Design review of a minibinder against hydroxymethylglutaryl-CoA reductase

The target is hydroxymethylglutaryl-CoA reductase from an Anaerolineae bacterium, or possibly one domain of it. Its site comprises a helix near the start of the chain and nearby loops.

Target sequence: MAVPSFLLKKLYIKGSLKNTAQGFELALKNNLAPGSLIGLGPLKIDETEYPPSAVTMVTPQGEFKGDQVSSKSPLTFAMNTEVKIRVQGEPISEGTHHIVFSVLTREVGRIEFDLTDNLTP

Starting binder, 81 residues: SEEEEEEEELLEELLDAVFERLMARMPPRISEREFARLVRRIVREMRPRNELERRLLREAERHLRRNYFLMMRIYRARLAQ

Here is the predicted structure of the unmutated complex.
Amino acid sequence: MAVPSFLLKKLYIKGSLKNTAQGFELALKNNLAPGSLIGLGPLKIDETEYPPSAVTMVTPQGEFKGDQVSSKSPLTFAMNTEVKIRVQGEPISEGTHHIVFSVLTREVGRIEFDLTDNLTP
Amino acid sequence: SEEEEEEEELLEELLDAVFERLMARMPPRISEREFARLVRRIVREMRPRNELERRLLREAERHLRRNYFLMMRIYRARLAQ
Repeated sequence: MAVPSFLLKKLYIKGSLKNTAQGFELALKNNLAPGSLIGLGPLKIDETEYPPSAVTMVTPQGEFKGDQVSSKSPLTFAMNTEVKIRVQGEPISEGTHHIVFSVLTREVGRIEFDLTDNLTP
Repeated sequence: SEEEEEEEELLEELLDAVFERLMARMPPRISEREFARLVRRIVREMRPRNELERRLLREAERHLRRNYFLMMRIYRARLAQ
């Protein structure tokens, strides 16, 4: 079962893209249906790709590195919960960015986020 | 192209608008046939302003109808909140 991209874009918290001391972060909130993440693909910002090992997911359950997520160690994405996606890397420039995020879920298979956000000072 | 990107953005905006109206009006039990009729009614109520909007609303209708089971799953999850 494929998930239409307009629904996936609803997960994204617009305006959440910002720089941090170790890189940058963005946030999702599950307003669709409960999900179980069983794999994380690379995150892509414009032309730069970040491996799952550079990603930390900050959830109500705790912090999990992207490469720790598997079918044996799933990450629950419950309704109305927020997950902050913290990425280790260089700061992101001011302005508009294209973000691609790929995850494997137990419920609907692989899904891919394709969205645009603006990073403000 | 820039025109294709703008059209895709409009389609996604229309899809989202129809989706939220659907979630607000869907009964707890609805057959696939009744679901299709509800989606069509919502699309008609949105009164397209031009030929592009009319075409994209028809596309949005087809997209949502094709996804009946996913729409029911999302609706059920929202009801449980």

Every structure and binding effect described here is computed rather than measured.

At the start, the binder's first helix lies against target Phe6, Leu7, Lys9 and Lys10. Its third helix runs from the target's opening residues across the Asn31 to Pro34 loop to Met79. Mutations always refer to the binder, and each variant is built from and compared with the reference, the best design so far.

The Glu8Gln mutation increases the binder's predicted affinity for the target. It removes a negative charge from the first helix, but neither residue touches the target consistently, so the contacts do not explain the gain. This variant becomes the reference.

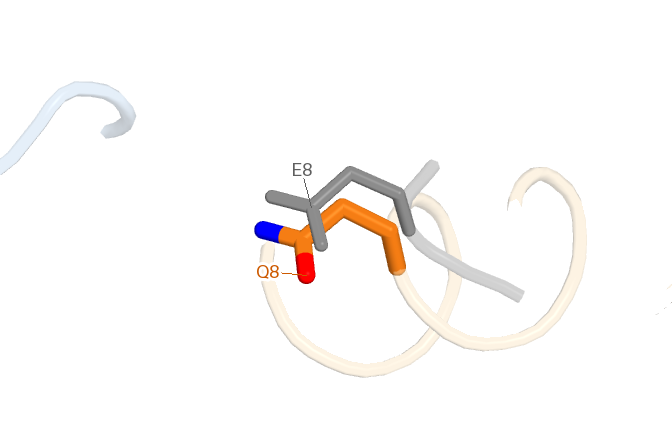
Glu8Gln, with the old side chain gray and the new one orange; target residues, blue in close-ups, are too distant to appear here. Dashes in these pictures mark polar contacts in a single prediction; the text goes by what most predictions agree on, which may be fewer bonds.

As I read the prediction, Arg78His is a non-event for binding. On the third helix, arginine hydrogen-bonds to the backbone of target Asn31 but puts its positive charge near target Lys10. Histidine keeps that bond and rests against target Leu32 and Met79. The new contacts bring no clear benefit here, and the reference keeps arginine.

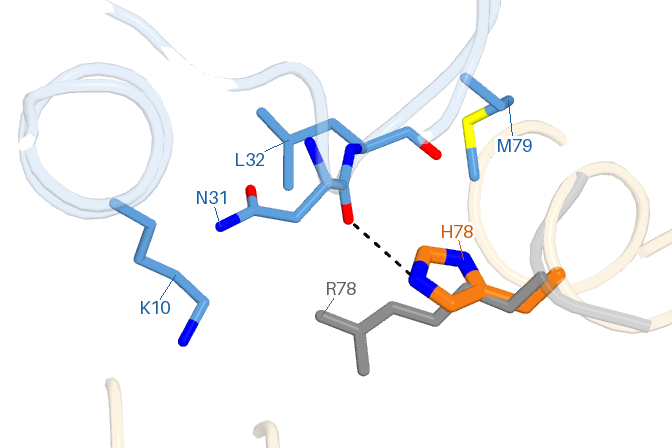
Arg78His beside target Lys10, Asn31, Leu32 and Met79.

The Arg73Lys variant is expected to bind less strongly. Binder Arg73, on the third helix, hydrogen-bonds to the backbone of target Pro34 and lies against target Glu107, whereas lysine only grazes target Ala33 and Glu107. The reference's hydrogen bond from binder Glu12 to target Ser5 also disappears. Positive charge alone seems unable to replace arginine's reach and hydrogen bonding, and the mutation is dropped.

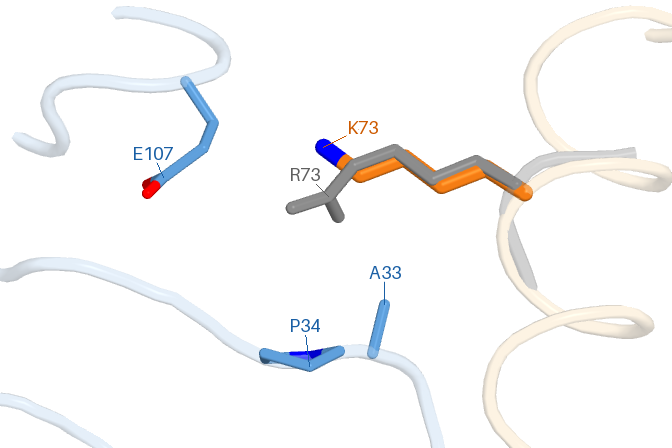
Arg73Lys with target Ala33, Pro34 and Glu107.

Judged against the reference, the variant combining Phe19Ala and Leu64Met has a far looser predicted hold. Binder Phe19, on the first helix, normally covers target Phe6, Leu7 and Lys10, while binder Leu64 meets the same Phe6 from the third helix. The variant cannot be placed reliably on the target, so its contacts are unknown. Losing the aromatic ring is a plausible cause, but neither mutation is isolated, and neither is kept.

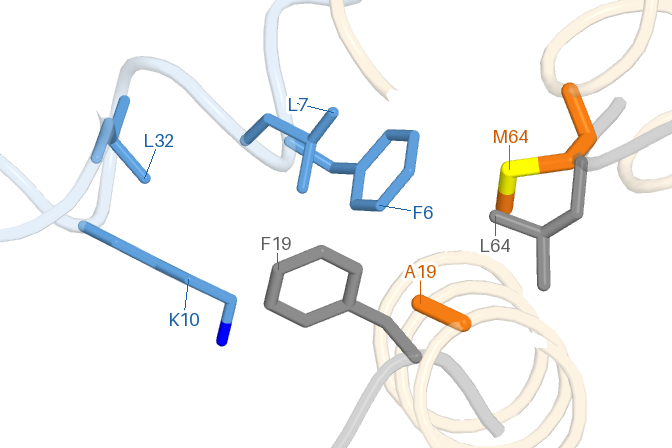
Phe19Ala and Leu64Met with target Phe6, Leu7, Lys10 and Leu32.

After Phe19Met and Glu61Ala, computed binding is sharply reduced. Methionine reaches the same target residues as phenylalanine, and position 61, on the third helix, makes no lasting contact either way. Binder Asn67 gains a contact with target Pro4, while binder Glu12 loses its bond to target Ser5. A flexible chain may fill the space less well than a ring, though Glu61Ala could also contribute. Both are discarded.

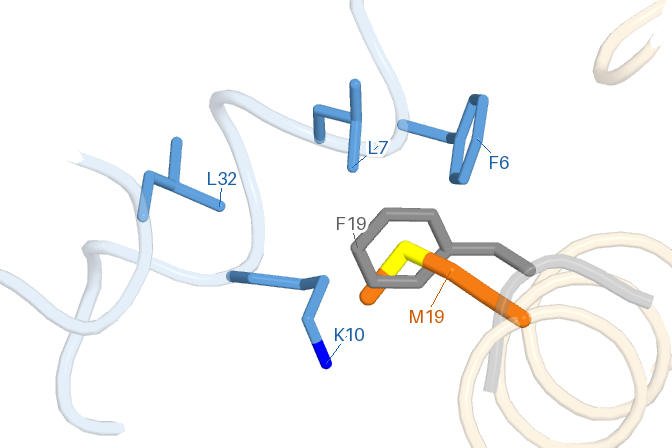
Phe19Met among target Phe6, Leu7, Lys10 and Leu32.

The binder is changed by Glu12Gln and Phe19Met, and what follows is a large predicted impairment. On the first helix, Glu12 forms a salt bridge with target Lys9, bonds to target Ser5 and touches target Phe6; glutamine offers only a hydrogen bond to that phenylalanine's backbone. Binder residue 19 trades target Phe6 for Leu32, and the third helix's contacts shift, with binder Arg73 losing target Pro34 and Glu107. Phe19Met again falls under suspicion, but the missing salt bridge may matter too. The reference stands.

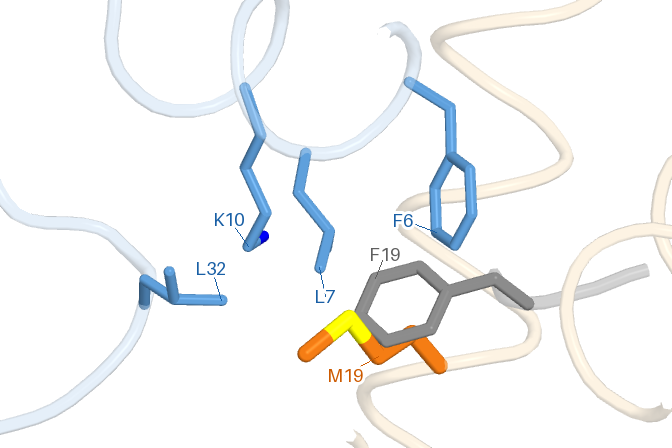
Phe19Met in this variant, with target Phe6, Leu7, Lys10 and Leu32.

The Leu64Arg mutation greatly decreases modelled affinity. Leucine sits against target Phe6, while arginine finds no stable contact. The ring probably needs a nonpolar neighbor here, a role poorly suited to a long, charged side chain. Leucine stays.

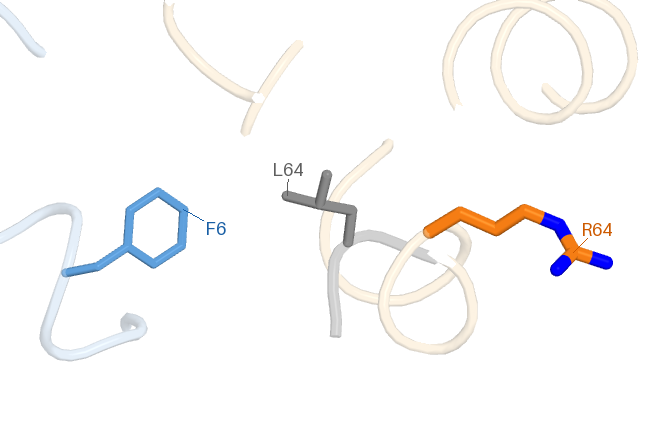
Leu64Arg next to target Phe6.

I read Arg78Ile as a heavy loss for predicted binding. No reliable bound arrangement emerges, so the new contacts cannot be described. Isoleucine's side chain cannot hydrogen-bond to target Asn31, and its branching near the backbone may fit poorly. Either could explain why histidine is tolerated and isoleucine is not. The mutation is set aside.

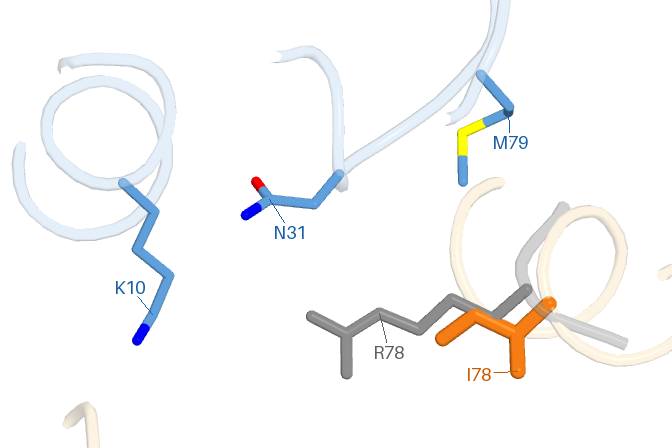
Arg78Ile with target Lys10, Asn31 and Met79.

The variant with Asp16Ala and Arg73Asp is expected to bind much less strongly. On the first helix, alanine still touches target Lys10 but gives up aspartate's salt bridge to it. Binder residue 73 loses target Pro34 and Glu107 and merely brushes target Met1. Among other shifts, binder Phe19 leaves target Phe6 and binder Ile74 leaves target Leu7. Both mutations remove polar interactions, so the blame cannot be apportioned, and neither is retained.

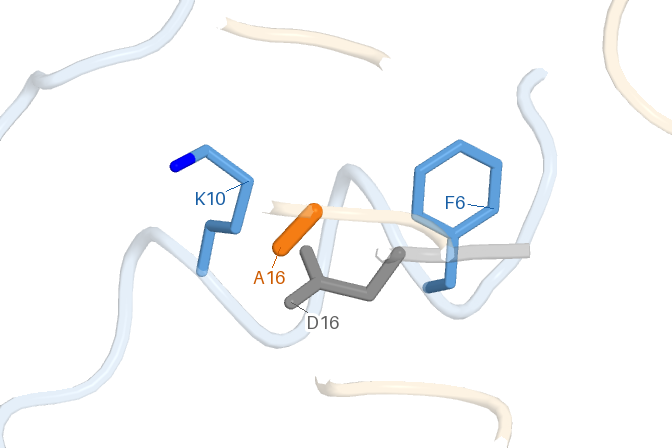
Asp16Ala with target Phe6 and Lys10.

Compared with the reference, the variant carrying Leu15Gln and Pro27Arg has a firmer modelled hold. Glutamine lies against target Phe6 from the first helix, as leucine does, and loop position 27 has no persistent target contact before or after. The contacts neither explain the gain nor show which mutation supplies it. Both enter the reference alongside Glu8Gln.

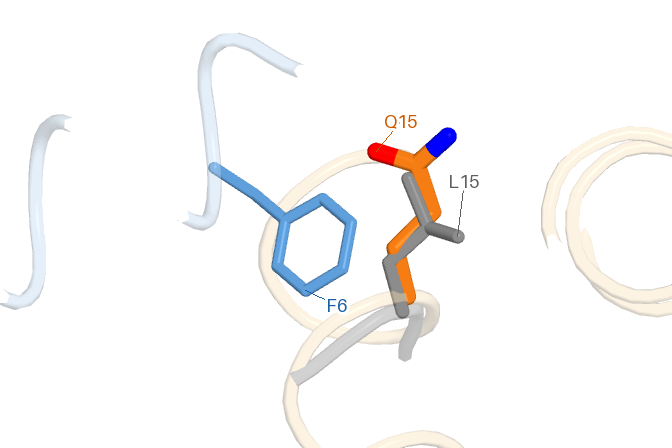
Leu15Gln beside target Phe6.

After Gln15Arg, predicted binding is reduced. Both side chains touch target Phe6, so the contacts give no direct explanation. Leucine and glutamine are both uncharged, and arginine's positive charge may be unwelcome near a target helix bearing Lys9 and Lys10. Glutamine remains.

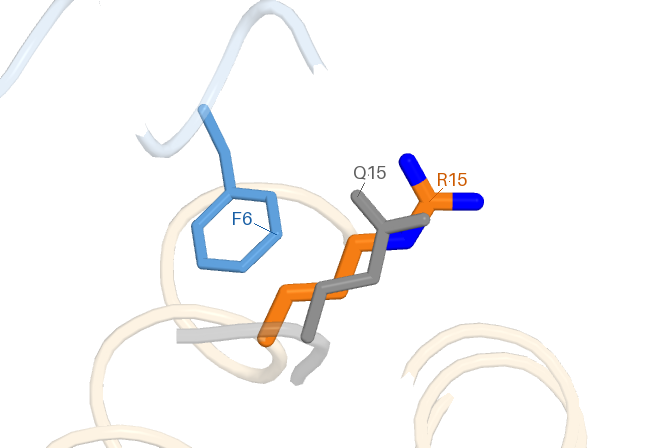
Gln15Arg beside target Phe6.

The current reference is changed by Arg78His, and the computed result is enhanced binding. As before, histidine preserves the bond to the backbone of target Asn31, adds contact with target Leu32 and Met79, and removes the like charge near target Lys10. These are plausible benefits, although the same contacts bring no clear gain in the earlier background and do not explain the difference. His78 joins the reference.

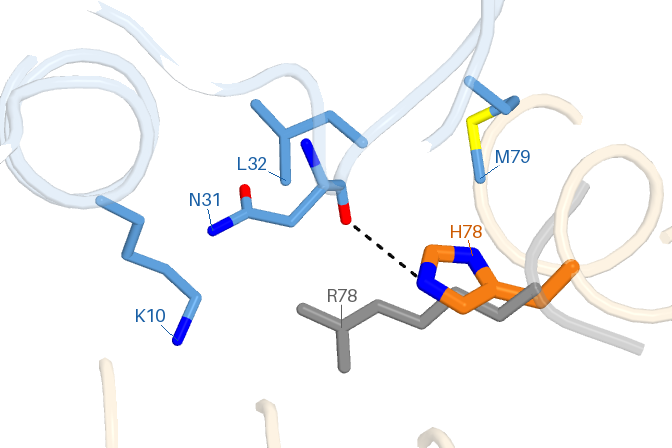
Arg78His with target Lys10, Asn31, Leu32 and Met79.

The Arg73Ser mutation decreases predicted affinity. Serine keeps neither the backbone bond to target Pro34 nor the contact with target Glu107, and binder Leu70 loses target Val3. Serine is presumably too short, which fits the failure of lysine and aspartate to reproduce arginine's contacts. Arginine is retained.

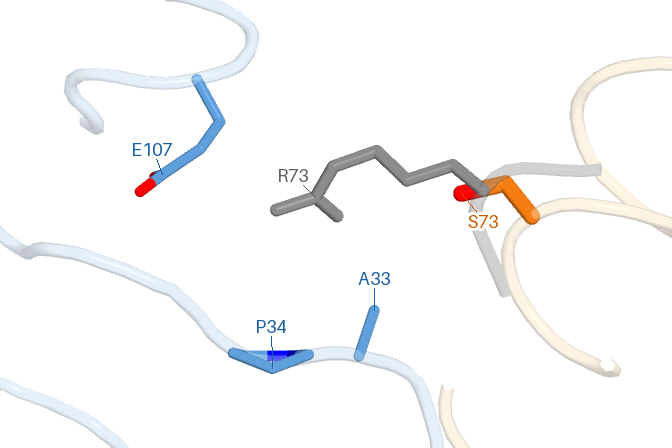
Arg73Ser with target Ala33, Pro34 and Glu107.

The way I see it, Asp16Asn makes little difference to modelled binding. Contact with target Phe6 persists, and the salt bridge to target Lys10 becomes a hydrogen bond. A neutral polar partner appears sufficient, perhaps because binder Glu20 also pairs with that lysine. The reference keeps aspartate.

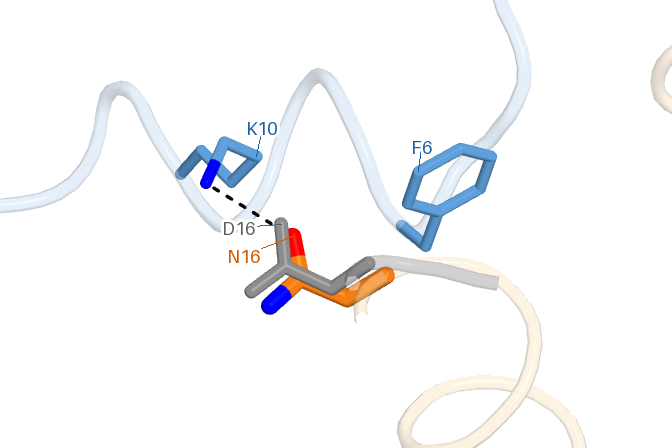
Asp16Asn with target Phe6 and Lys10.

Against the reference, the Leu70Ile variant's predicted hold is neither clearly firmer nor looser. Both residues meet target Val3 and Pro4 from the third helix. Isoleucine adds target Met1 and binder Met71 reaches target Leu7, but binder Glu12 loses its bond to target Ser5. This nonpolar patch seems to accept either shape, and leucine stays.

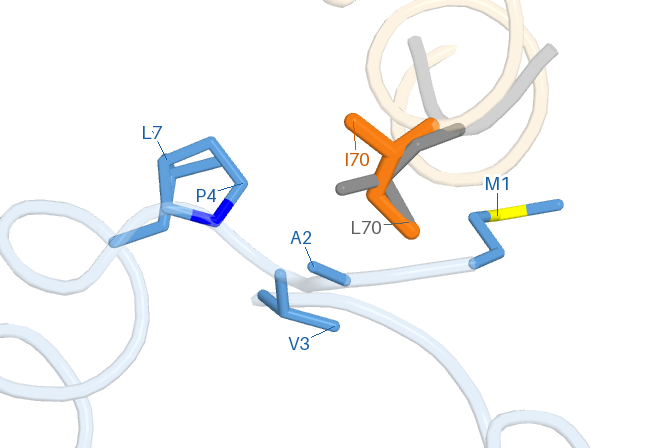
Leu70Ile with target Met1, Ala2, Val3, Pro4 and Leu7.

The Ala77Ile variant is predicted to bind far less strongly. Alanine, on the third helix, nestles against target Ala33 and Met79, whereas isoleucine touches target Ala33 and Pro34. Binder Arg73 loses target Pro34 and Glu107, and binder Leu70 loses target Val3. The added bulk probably wedges the helix away from the target loop, and the mutation is rejected.

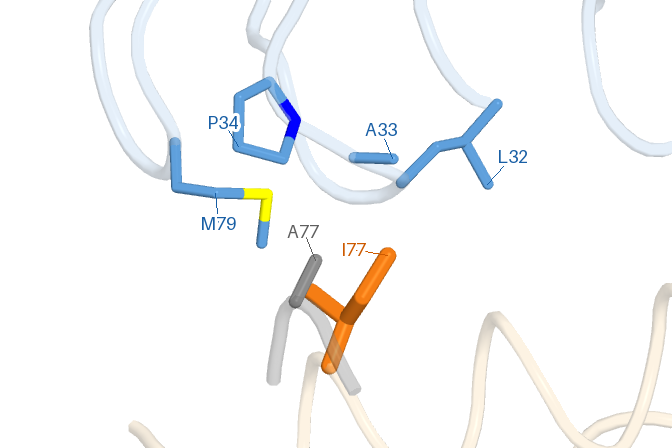
Ala77Ile with target Leu32, Ala33, Pro34 and Met79.

The best design carries Glu8Gln, Leu15Gln, Pro27Arg and Arg78His. It is predicted to bind far better than the starting binder, and its interface is modelled with confidence.

Final binder: SEEEEEEQELLEELQDAVFERLMARMRPRISEREFARLVRRIVREMRPRNELERRLLREAERHLRRNYFLMMRIYRAHLAQ

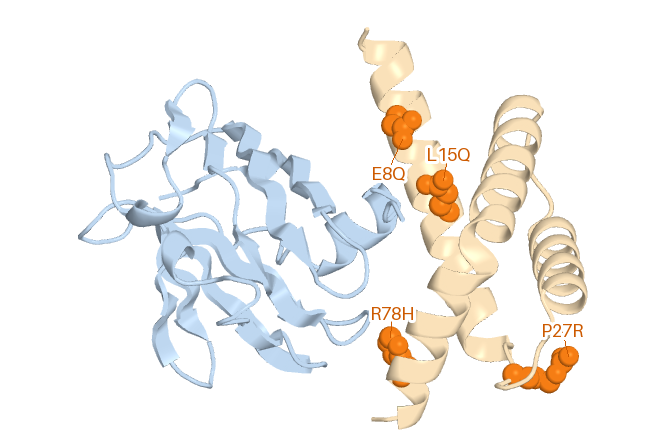
The final complex, with the target pale blue, the binder pale orange and side chains that differ from the start as orange spheres.

The predictions favor a binder that covers target Phe6 and Leu7 with nonpolar side chains and offers acidic or polar partners to target Lys9 and Lys10. Binder Phe19, Leu64 and Ile74 supply the cover, and binder Glu12, Asp16 and Glu20 the partners, with asparagine serving about equally at 16. Binder Glu12 and Phe19 are mutated only in combinations, and Glu20 and Ile74 not at all, so their preferences are less certain. Binder Gln8 and the pairing of Gln15 with Arg27 are also favored, for reasons the contacts do not reveal.

Further along the binder's third helix, the predictions favor leucine or isoleucine at 70, arginine at 73 to reach the backbone of target Pro34, a small alanine at 77, and histidine at 78 to combine hydrogen bonding with nonpolar contact. They argue against arginine at binder position 15 or 64, isoleucine at 77 or 78, shorter replacements for Arg73 and, more tentatively, giving up the ring at 19.